Interviewer: The target is a DUF305 domain-containing protein from bacteria, with the sequence: MANAKQIANAVAGSYGKDAGDGLLKLLAGHWGAVKALTDSAKSKSVAGEDKAMNDLGMNAGAIAKFLAGANPNWKESDLDSALLMHGGDHRKQVDLMMSRAPKGEQGAAWTEMQHHMDMIADALADGIAKQFPDKAN

The starting minibinder is: MLSKRLRRLRRLIIFALLIKEMVQAYFFFEQIFLRAKIIIAEENNDGPEELEKLKKELEKAMKLAKKVMKKMMKKLEKLEKELEEAEEEEEEE

Computed backbone of the complex, before any changes:
């Protein structure tokens, strides 16, 4: 997975190889839970979706804890709440896709997810800037 | 066989969704570091030319991400339609 390695390398530049590898492992857990969610939605298994959402939430907590440990300017509770919201965006998007909802509705869910991602990116960027004020590159 | 085709299409859709999430995550992290550069430039009063350059870089990254993600979502839509057609064929047989 070339893109996952690129993510790990970007993080390693500021936080070291162990942090990059650790985040990659947690992202793999995130993607695994999304896969389980998608599988359950395709098989119309609400119980499977609920389990996948629980796994996604546990993984989000682990990501929040990992990130908060790496940067004191990132508050664990804020990250956890934001990542749980992101997980809900996944479920909404997958449910709309599998139900073949109107493309406008699917597009709106996508736009909302991107808005939430922008908010998270801004929050993470604030913490990086505070921790490494001389790393403009 | 139709059963093999159906399983292949299901795996392709799931795989495409995972690739989409990984590509989105890549663009997400790229944009985080660009946003951090902008914040640092603002705090250092590096001047309007440097700030504008960084803001244009972020805009360019965001536009590229939007284009790539739109293409990937269209690919997913096509695979969904192929799966629907395969499911209808299986029901007839």
């Amino acid at each position: 997975m070339a893109n996952a390695k690129q993510i790990a390398n970007a993080v390693a530049g500021s936080y070291g190889k162990d942090a990059g590898d650790g985040l990659l492992k947690l992202l793999a857990g995130h993607w695994g839970a999304v896969k389980a969610l998608t599988d359950s939605a395709k098989s119309k298994s609400v119980a499977g979706e609920d389990k996948a959402m629980n796994d996604l939430g546990m993984n989000a907590g682990a990501i929040a804890k990992f990130l908060a440990g790496a940067n004191p300017n990132w508050k664990e509770s804020d990250l956890d709440s934001a990542l749980l919201m992101h997980g809900g965006d996944h479920r909404k998007q997958v449910d709309l896709m599998m139900s073949r909802a109107p493309k406008g509705e699917q597009g709106a869910a996508w736009t909302e997810m991107q808005h939430h991602m922008d908010m998270i990116a801004d929050a993470l960027a604030d913490g990086i800037a505070k921790q490494f004020p001389d790393k403009a590159n | 066989m139709l059963s093999k085709r159906l399983r292949r299409l299901r795996r392709l859709i799931i795989f495409a969704l995972l690739i989409k999430e990984m590509v989105q995550a890549y663009f997400f992290f790229e944009q985080i570091f660009l946003r951090a550069k902008i914040i640092i430039a603002e705090e250092n009063n590096d001047g309007p030319e440097e700030l504008e350059k960084l803001k244009k870089e972020l805009e360019k990254a965001m536009k590229l991400a939007k284009k790539v993600m739109k293409k990937m979502m269209k690919k997913l839509e096509k695979l969904e339609k192929e799966l629907e057609e395969a499911e209808e064929e299986e029901e007839e047989e």

Designer: Every structure and binding outcome here is a computational prediction, not an observation.

Interviewer: Which binds more strongly, the starting design, our first template, or a variant with the binder changes M1S and F28I?

Designer: The template is predicted to. Binder M1 has no steady target contact, but F28, on the first helix, lies against target M117, I120, A121 and L124. Isoleucine may cover that hydrophobic patch poorly, though the variant cannot be placed reliably and the two effects are not separated.

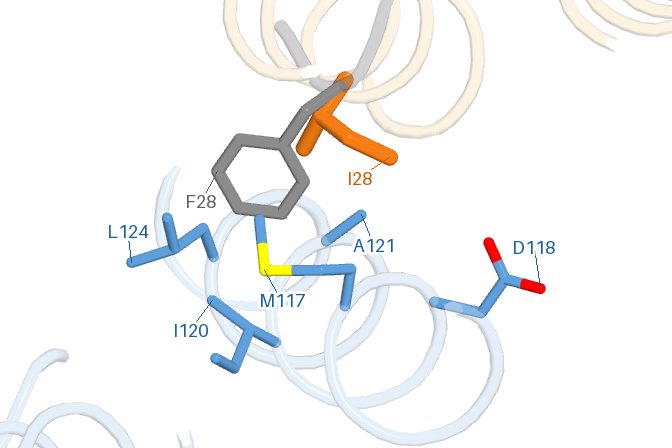
F28I near target M117, I120, A121 and L124, with the old side chain gray, the new one orange and target residues blue. In every panel, a dashed line is a polar contact in that particular model; the text goes by what most predictions agree on, which may be fewer bonds.

Interviewer: Do R35M and A36I bring about stronger binding?

Designer: No, predicted binding weakens greatly. Binder R35 forms salt bridges with target D118 and D122, while A36 fits against target A125 and I128. Methionine removes the charge and isoleucine may crowd the fit, although the new pose is uncertain.

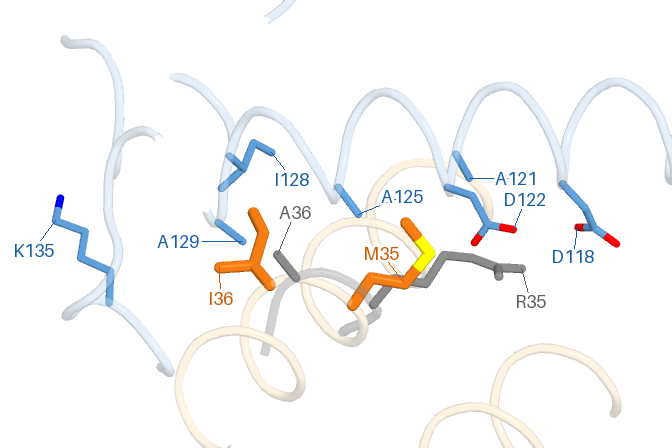
R35M and A36I, overlaid on the template's pose, near target D118, D122, A125 and I128.

Interviewer: Would R35H alone compromise the binder's hold?

Designer: Yes, a weaker hold is expected. No dependable pose emerges, but histidine, shorter and mostly neutral, probably cannot replace arginine beside the two target aspartates.

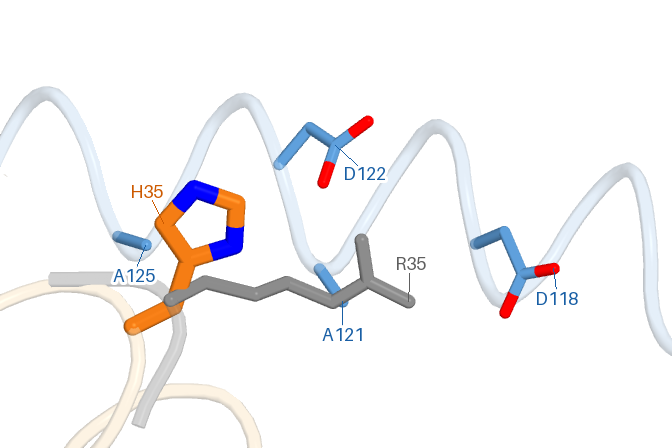
R35H beside target D118, A121, D122 and A125.

Interviewer: How does F28V rank against the template?

Designer: The template is modelled as stronger. Valine's contacts are unresolved, but like isoleucine it is branched and smaller than phenylalanine, suggesting that the patch around target I120 and L124 suits a broad ring.

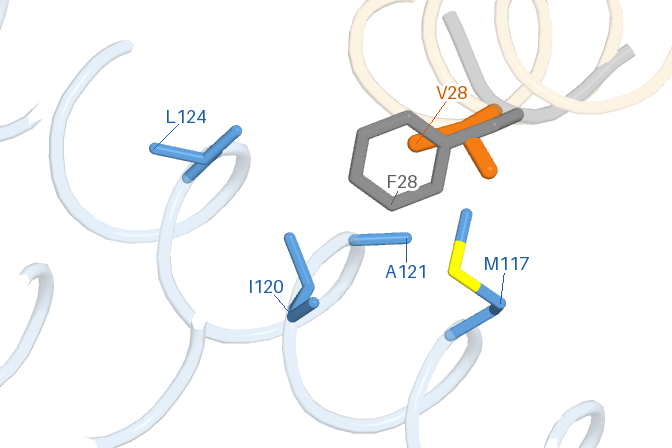
F28V with target M117, I120, A121 and L124.

Interviewer: Do V23N and F29T strengthen binding?

Designer: No, computed binding weakens. Binder V23 only grazes target N3, whereas F29 nestles among target I7, V11, L23 and L27. Small, polar threonine seems a poor match for that greasy cluster, though the variant's placement is unclear and asparagine may contribute.

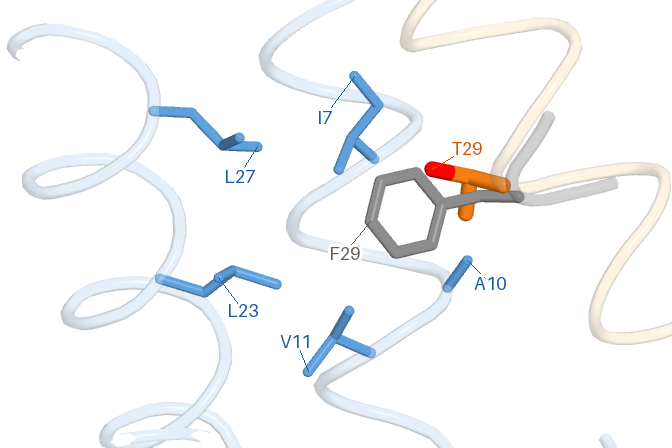
F29T among target I7, V11, L23 and L27.

Interviewer: Would V23A loosen the hold?

Designer: Unlikely; the predicted hold stays about the same, so the template stands. Alanine, like valine, just brushes target N3. Elsewhere, binder K37 loses its contact with target N137 at no apparent cost.

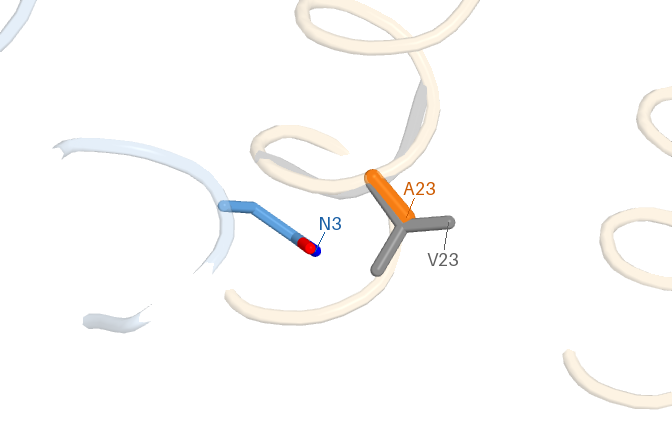
V23A beside target N3.

Interviewer: Which binds more strongly, E21A or the template?

Designer: The template, by prediction. Binder E21 rests against target H90. Alanine offers less reach and no polar group, which might explain the loss, but there is no trustworthy pose to check.

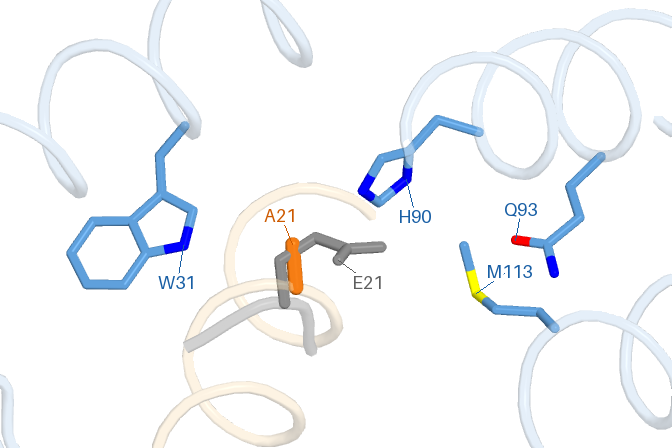
E21A near target W31, H90, Q93 and M113.

Interviewer: Does pairing F33L with M69F improve binding?

Designer: No, binding is predicted to weaken. Binder F33 meets target A10 and I128, and M69, on the second helix, meets target W110. Both replacements remain hydrophobic, so shape may matter, but the new contacts are unknown and either change could be responsible.

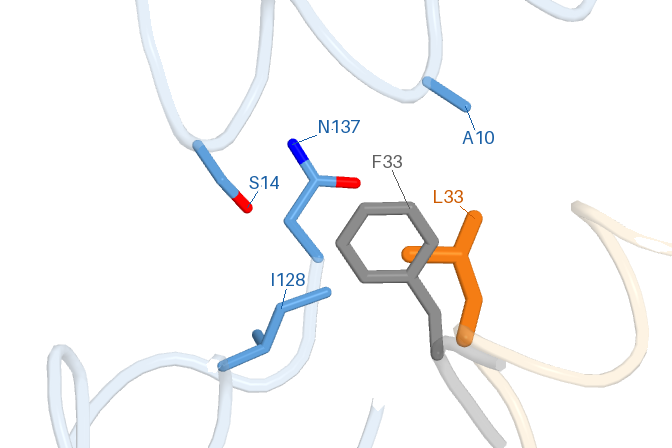
F33L near target A10, S14 and I128.

Interviewer: Would I32V with I39G compromise the hold?

Designer: Yes, the modelled hold weakens. Binder I32 touches target A121, L124 and A125, while I39 covers target A125, D126 and A129. The variant's pose is unsettled, but both changes remove packing surface, and glycine may destabilize the helix.

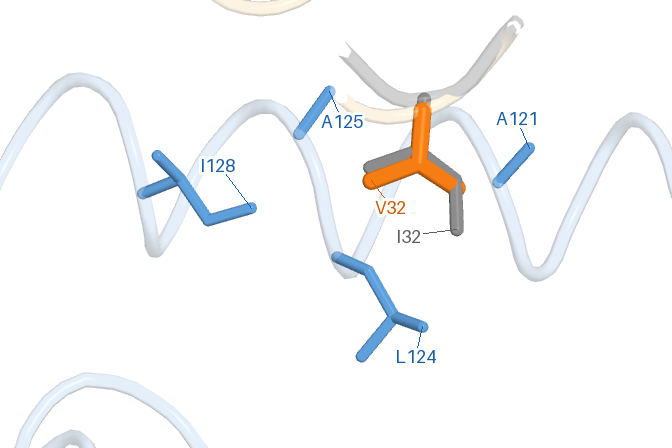
I32V against target A121, L124, A125 and I128.

Interviewer: How does Q31N with I40F compare with the template?

Designer: The template is expected to bind more strongly. Binder Q31 hardly reaches target D118, while I40 sits against target A129 and loop residues P133, K135 and A136. A rigid ring may fit badly there, though that is a guess without a reliable pose.

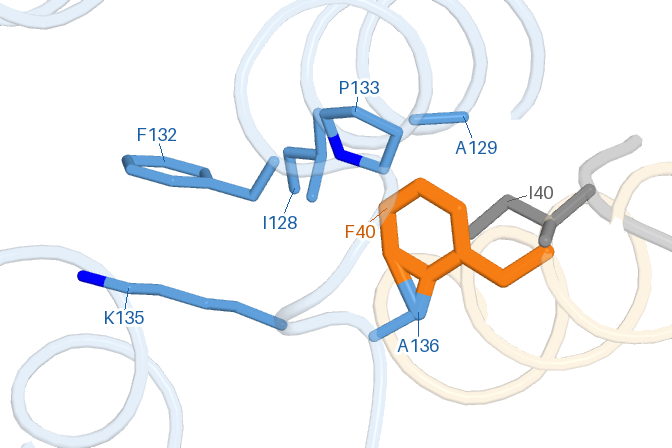
I40F near target A129, P133, K135 and A136.

Interviewer: Does E80L give stronger binding?

Designer: No, predicted binding roughly matches the template, which stays. On the binder's second helix, E80 skims target M97 and R100. Leucine settles against that methionine, and binder Q24 gains contact with target M117, without evident benefit.

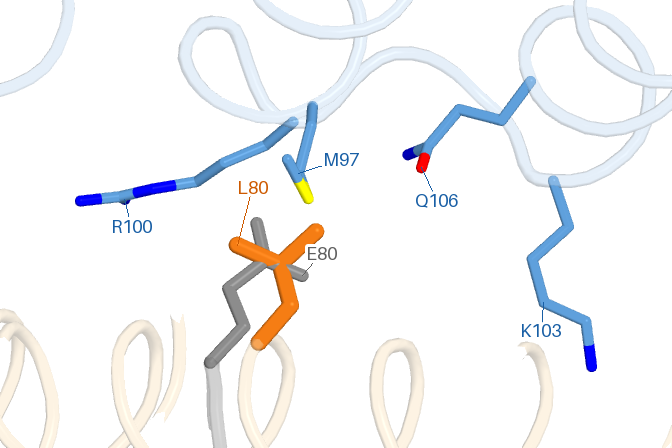
E80L near target M97, R100 and K103.

Interviewer: Would I39V with E77S weaken the hold?

Designer: Yes, that is the prediction. Valine trims a side chain lying on target A125, D126 and A129, and serine cannot keep binder E77's salt bridge to target K103. Either could matter, and the variant's arrangement is uncertain.

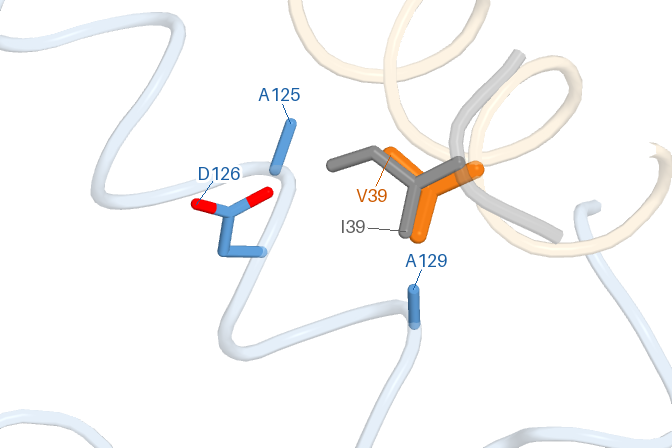
I39V beside target A125, D126 and A129.

Interviewer: Which binds more strongly, I40R or the template?

Designer: The variant is predicted to be far stronger and becomes the template. Arginine keeps isoleucine's packing against target A129, P133 and K135 and adds hydrogen bonds to the backbone of target K135 and N137. Binder positions 37 and 40 both lose contact with target A136, but tying down the loop's exposed backbone plausibly outweighs that.

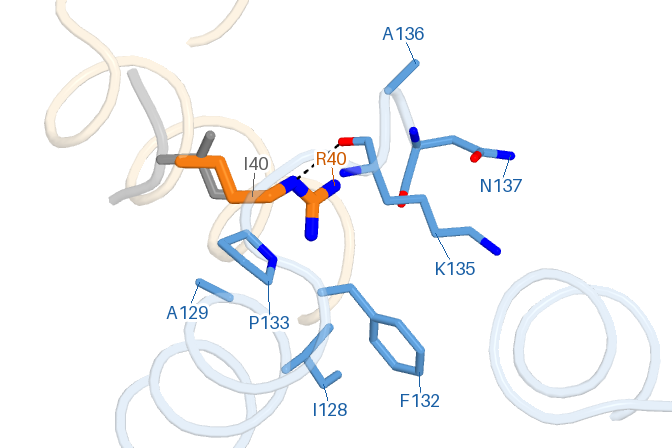
I40R with target A129, P133, K135, A136 and N137.

Interviewer: Does E77D improve on this new template?

Designer: No, computed binding is about equal, and the change is not kept. The shorter aspartate loses the salt bridge to target K103 and scarcely reaches it, suggesting that this bridge contributes little.

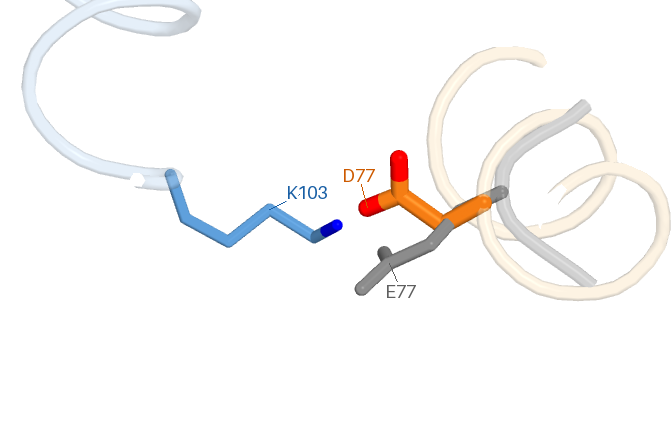
E77D beside target K103.

Interviewer: Would L17V with M22K compromise the hold?

Designer: Unlikely; the predicted hold tightens, and both changes enter the template. Valine largely withdraws from target T38, while lysine keeps methionine's contact with target W31 and also reaches target M1. Binder E21, A25 and E80 gain packing against target V34, W31 and M97 respectively, though E80 loses a salt bridge to target R100. The binder may be seated better, but neither change can take sole credit.

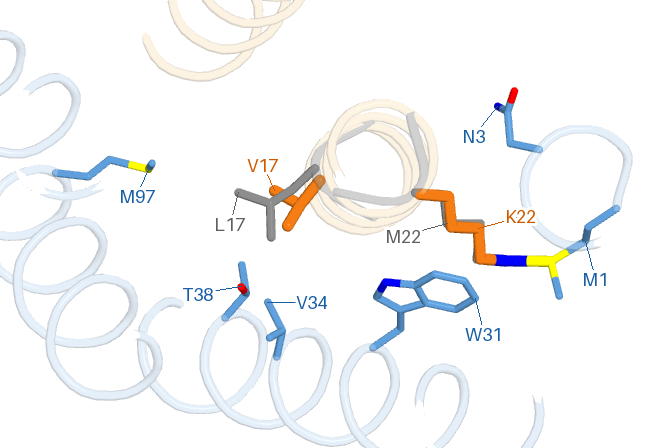
M22K and L17V near target M1, W31, V34 and T38.

Interviewer: Which is stronger, I14Q with E77Q or the template?

Designer: Neither; they look equivalent in the predictions, so the template stays. Binder Q14 retains packing against target K35 and D39 and hydrogen-bonds to both. Binder Q77 trades the bridge to target K103 for a hydrogen bond to target Q106. Binder E80 regains its bridge to target R100, but R40 loses its bond to target N137, so gains and losses may cancel.

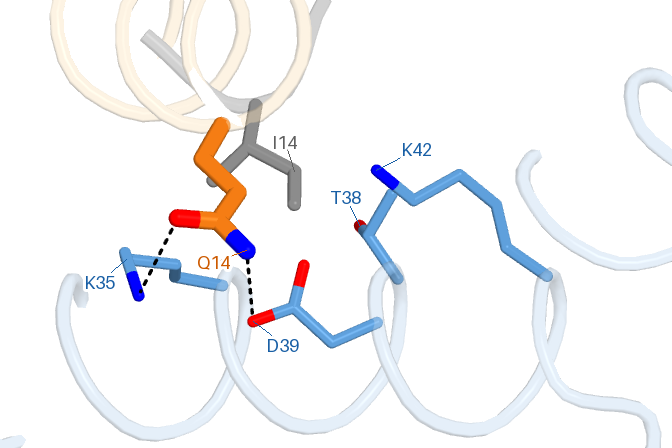
I14Q near target K35, T38, D39 and K42.

Interviewer: Do A25S and E84D bring about stronger binding?

Designer: Yes, stronger binding is predicted, and both are carried forward. Serine preserves alanine's packing against target W31 and adds a hydrogen bond to it. Binder D84 keeps the salt bridge to target R100 with less packing, while binder I14 and E21 gain contact with target T38 and W31 respectively. The new hydrogen bond is a plausible cause, but it is not isolated.

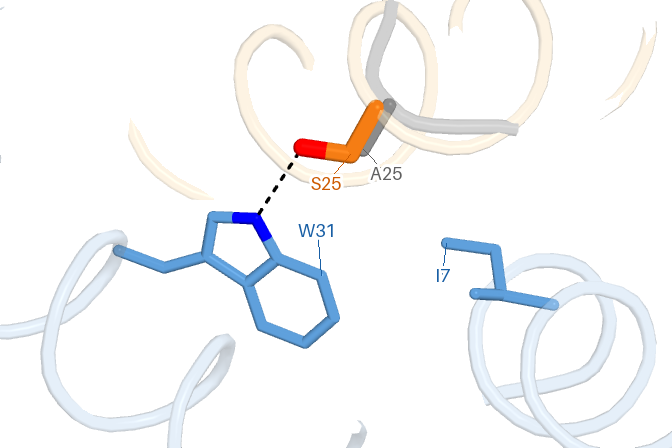
A25S beside target I7 and W31.

Interviewer: Would S25D with Q31H loosen the hold?

Designer: Yes, it is expected to loosen, so the template stands. Aspartate still hydrogen-bonds to target W31 but loses the packing, and burying its charge may be costly. Histidine gives up a faint contact with target D118. Among other shifts, binder E21 moves from target W31 to H90, and binder E80 loses a bridge to target K42.

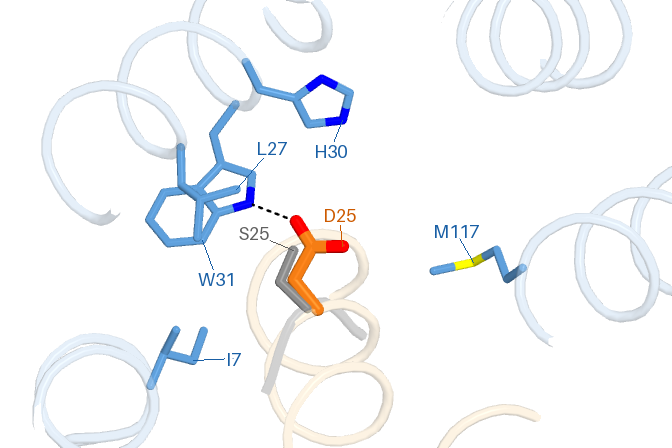
S25D among target I7, L27, H30, W31 and M117.

Interviewer: How does I13Q with E80D rank against the template?

Designer: Their predicted binding is about level, and neither change is kept. Binder position 13 stays at the fringe. Binder D80 bridges to target K42 and R100, where glutamate bridged to K42 and touched target M97. Perhaps offsetting this, binder I14 loses packing against target T38 and D39, and binder E77 loses its bridge to target K103.

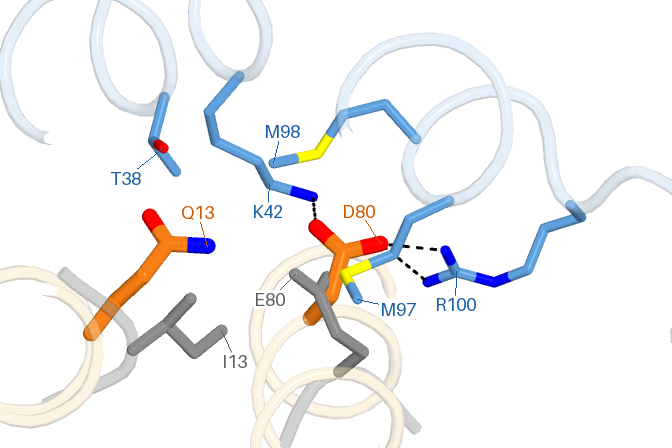
E80D and I13Q near target T38, K42, M97, M98 and R100.

Interviewer: Which design comes out best overall?

Designer: The one carrying L17V, M22K, A25S, I40R and E84D, which has a confidently modelled interface and is predicted to bind far better than the start. Its sequence is: MLSKRLRRLRRLIIFAVLIKEKVQSYFFFEQIFLRAKIIRAEENNDGPEELEKLKKELEKAMKLAKKVMKKMMKKLEKLEKELDEAEEEEEEE

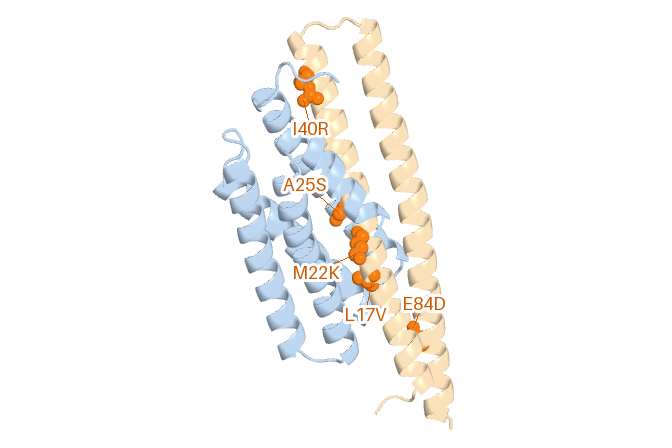
The whole final complex, with the target pale blue, the binder pale orange and side chains that differ from the start as orange spheres.

Interviewer: What does this target want from a binder?

Designer: The predictions favor a hydrophobic face on the binder's first helix, with a broad ring at F28. Binder F29, I32, F33, a small A36 and I39 complete that face, though their evidence comes from paired changes. Around it, they favor R35 for target D118 and D122, glutamate over alanine at binder position 21, and above all R40 for the backbone of the target's terminal loop. Binder K22 and a small, neutral S25 appear to suit target W31, though each arrived with another change.

They argue against shrinking the hydrophobic side chains or removing the charge at binder position 35 and, more tentatively, against bulk at 36, phenylalanine at 40 or an acid at 25. Extra contacts at binder positions 14 and 80 bring no clear predicted gain.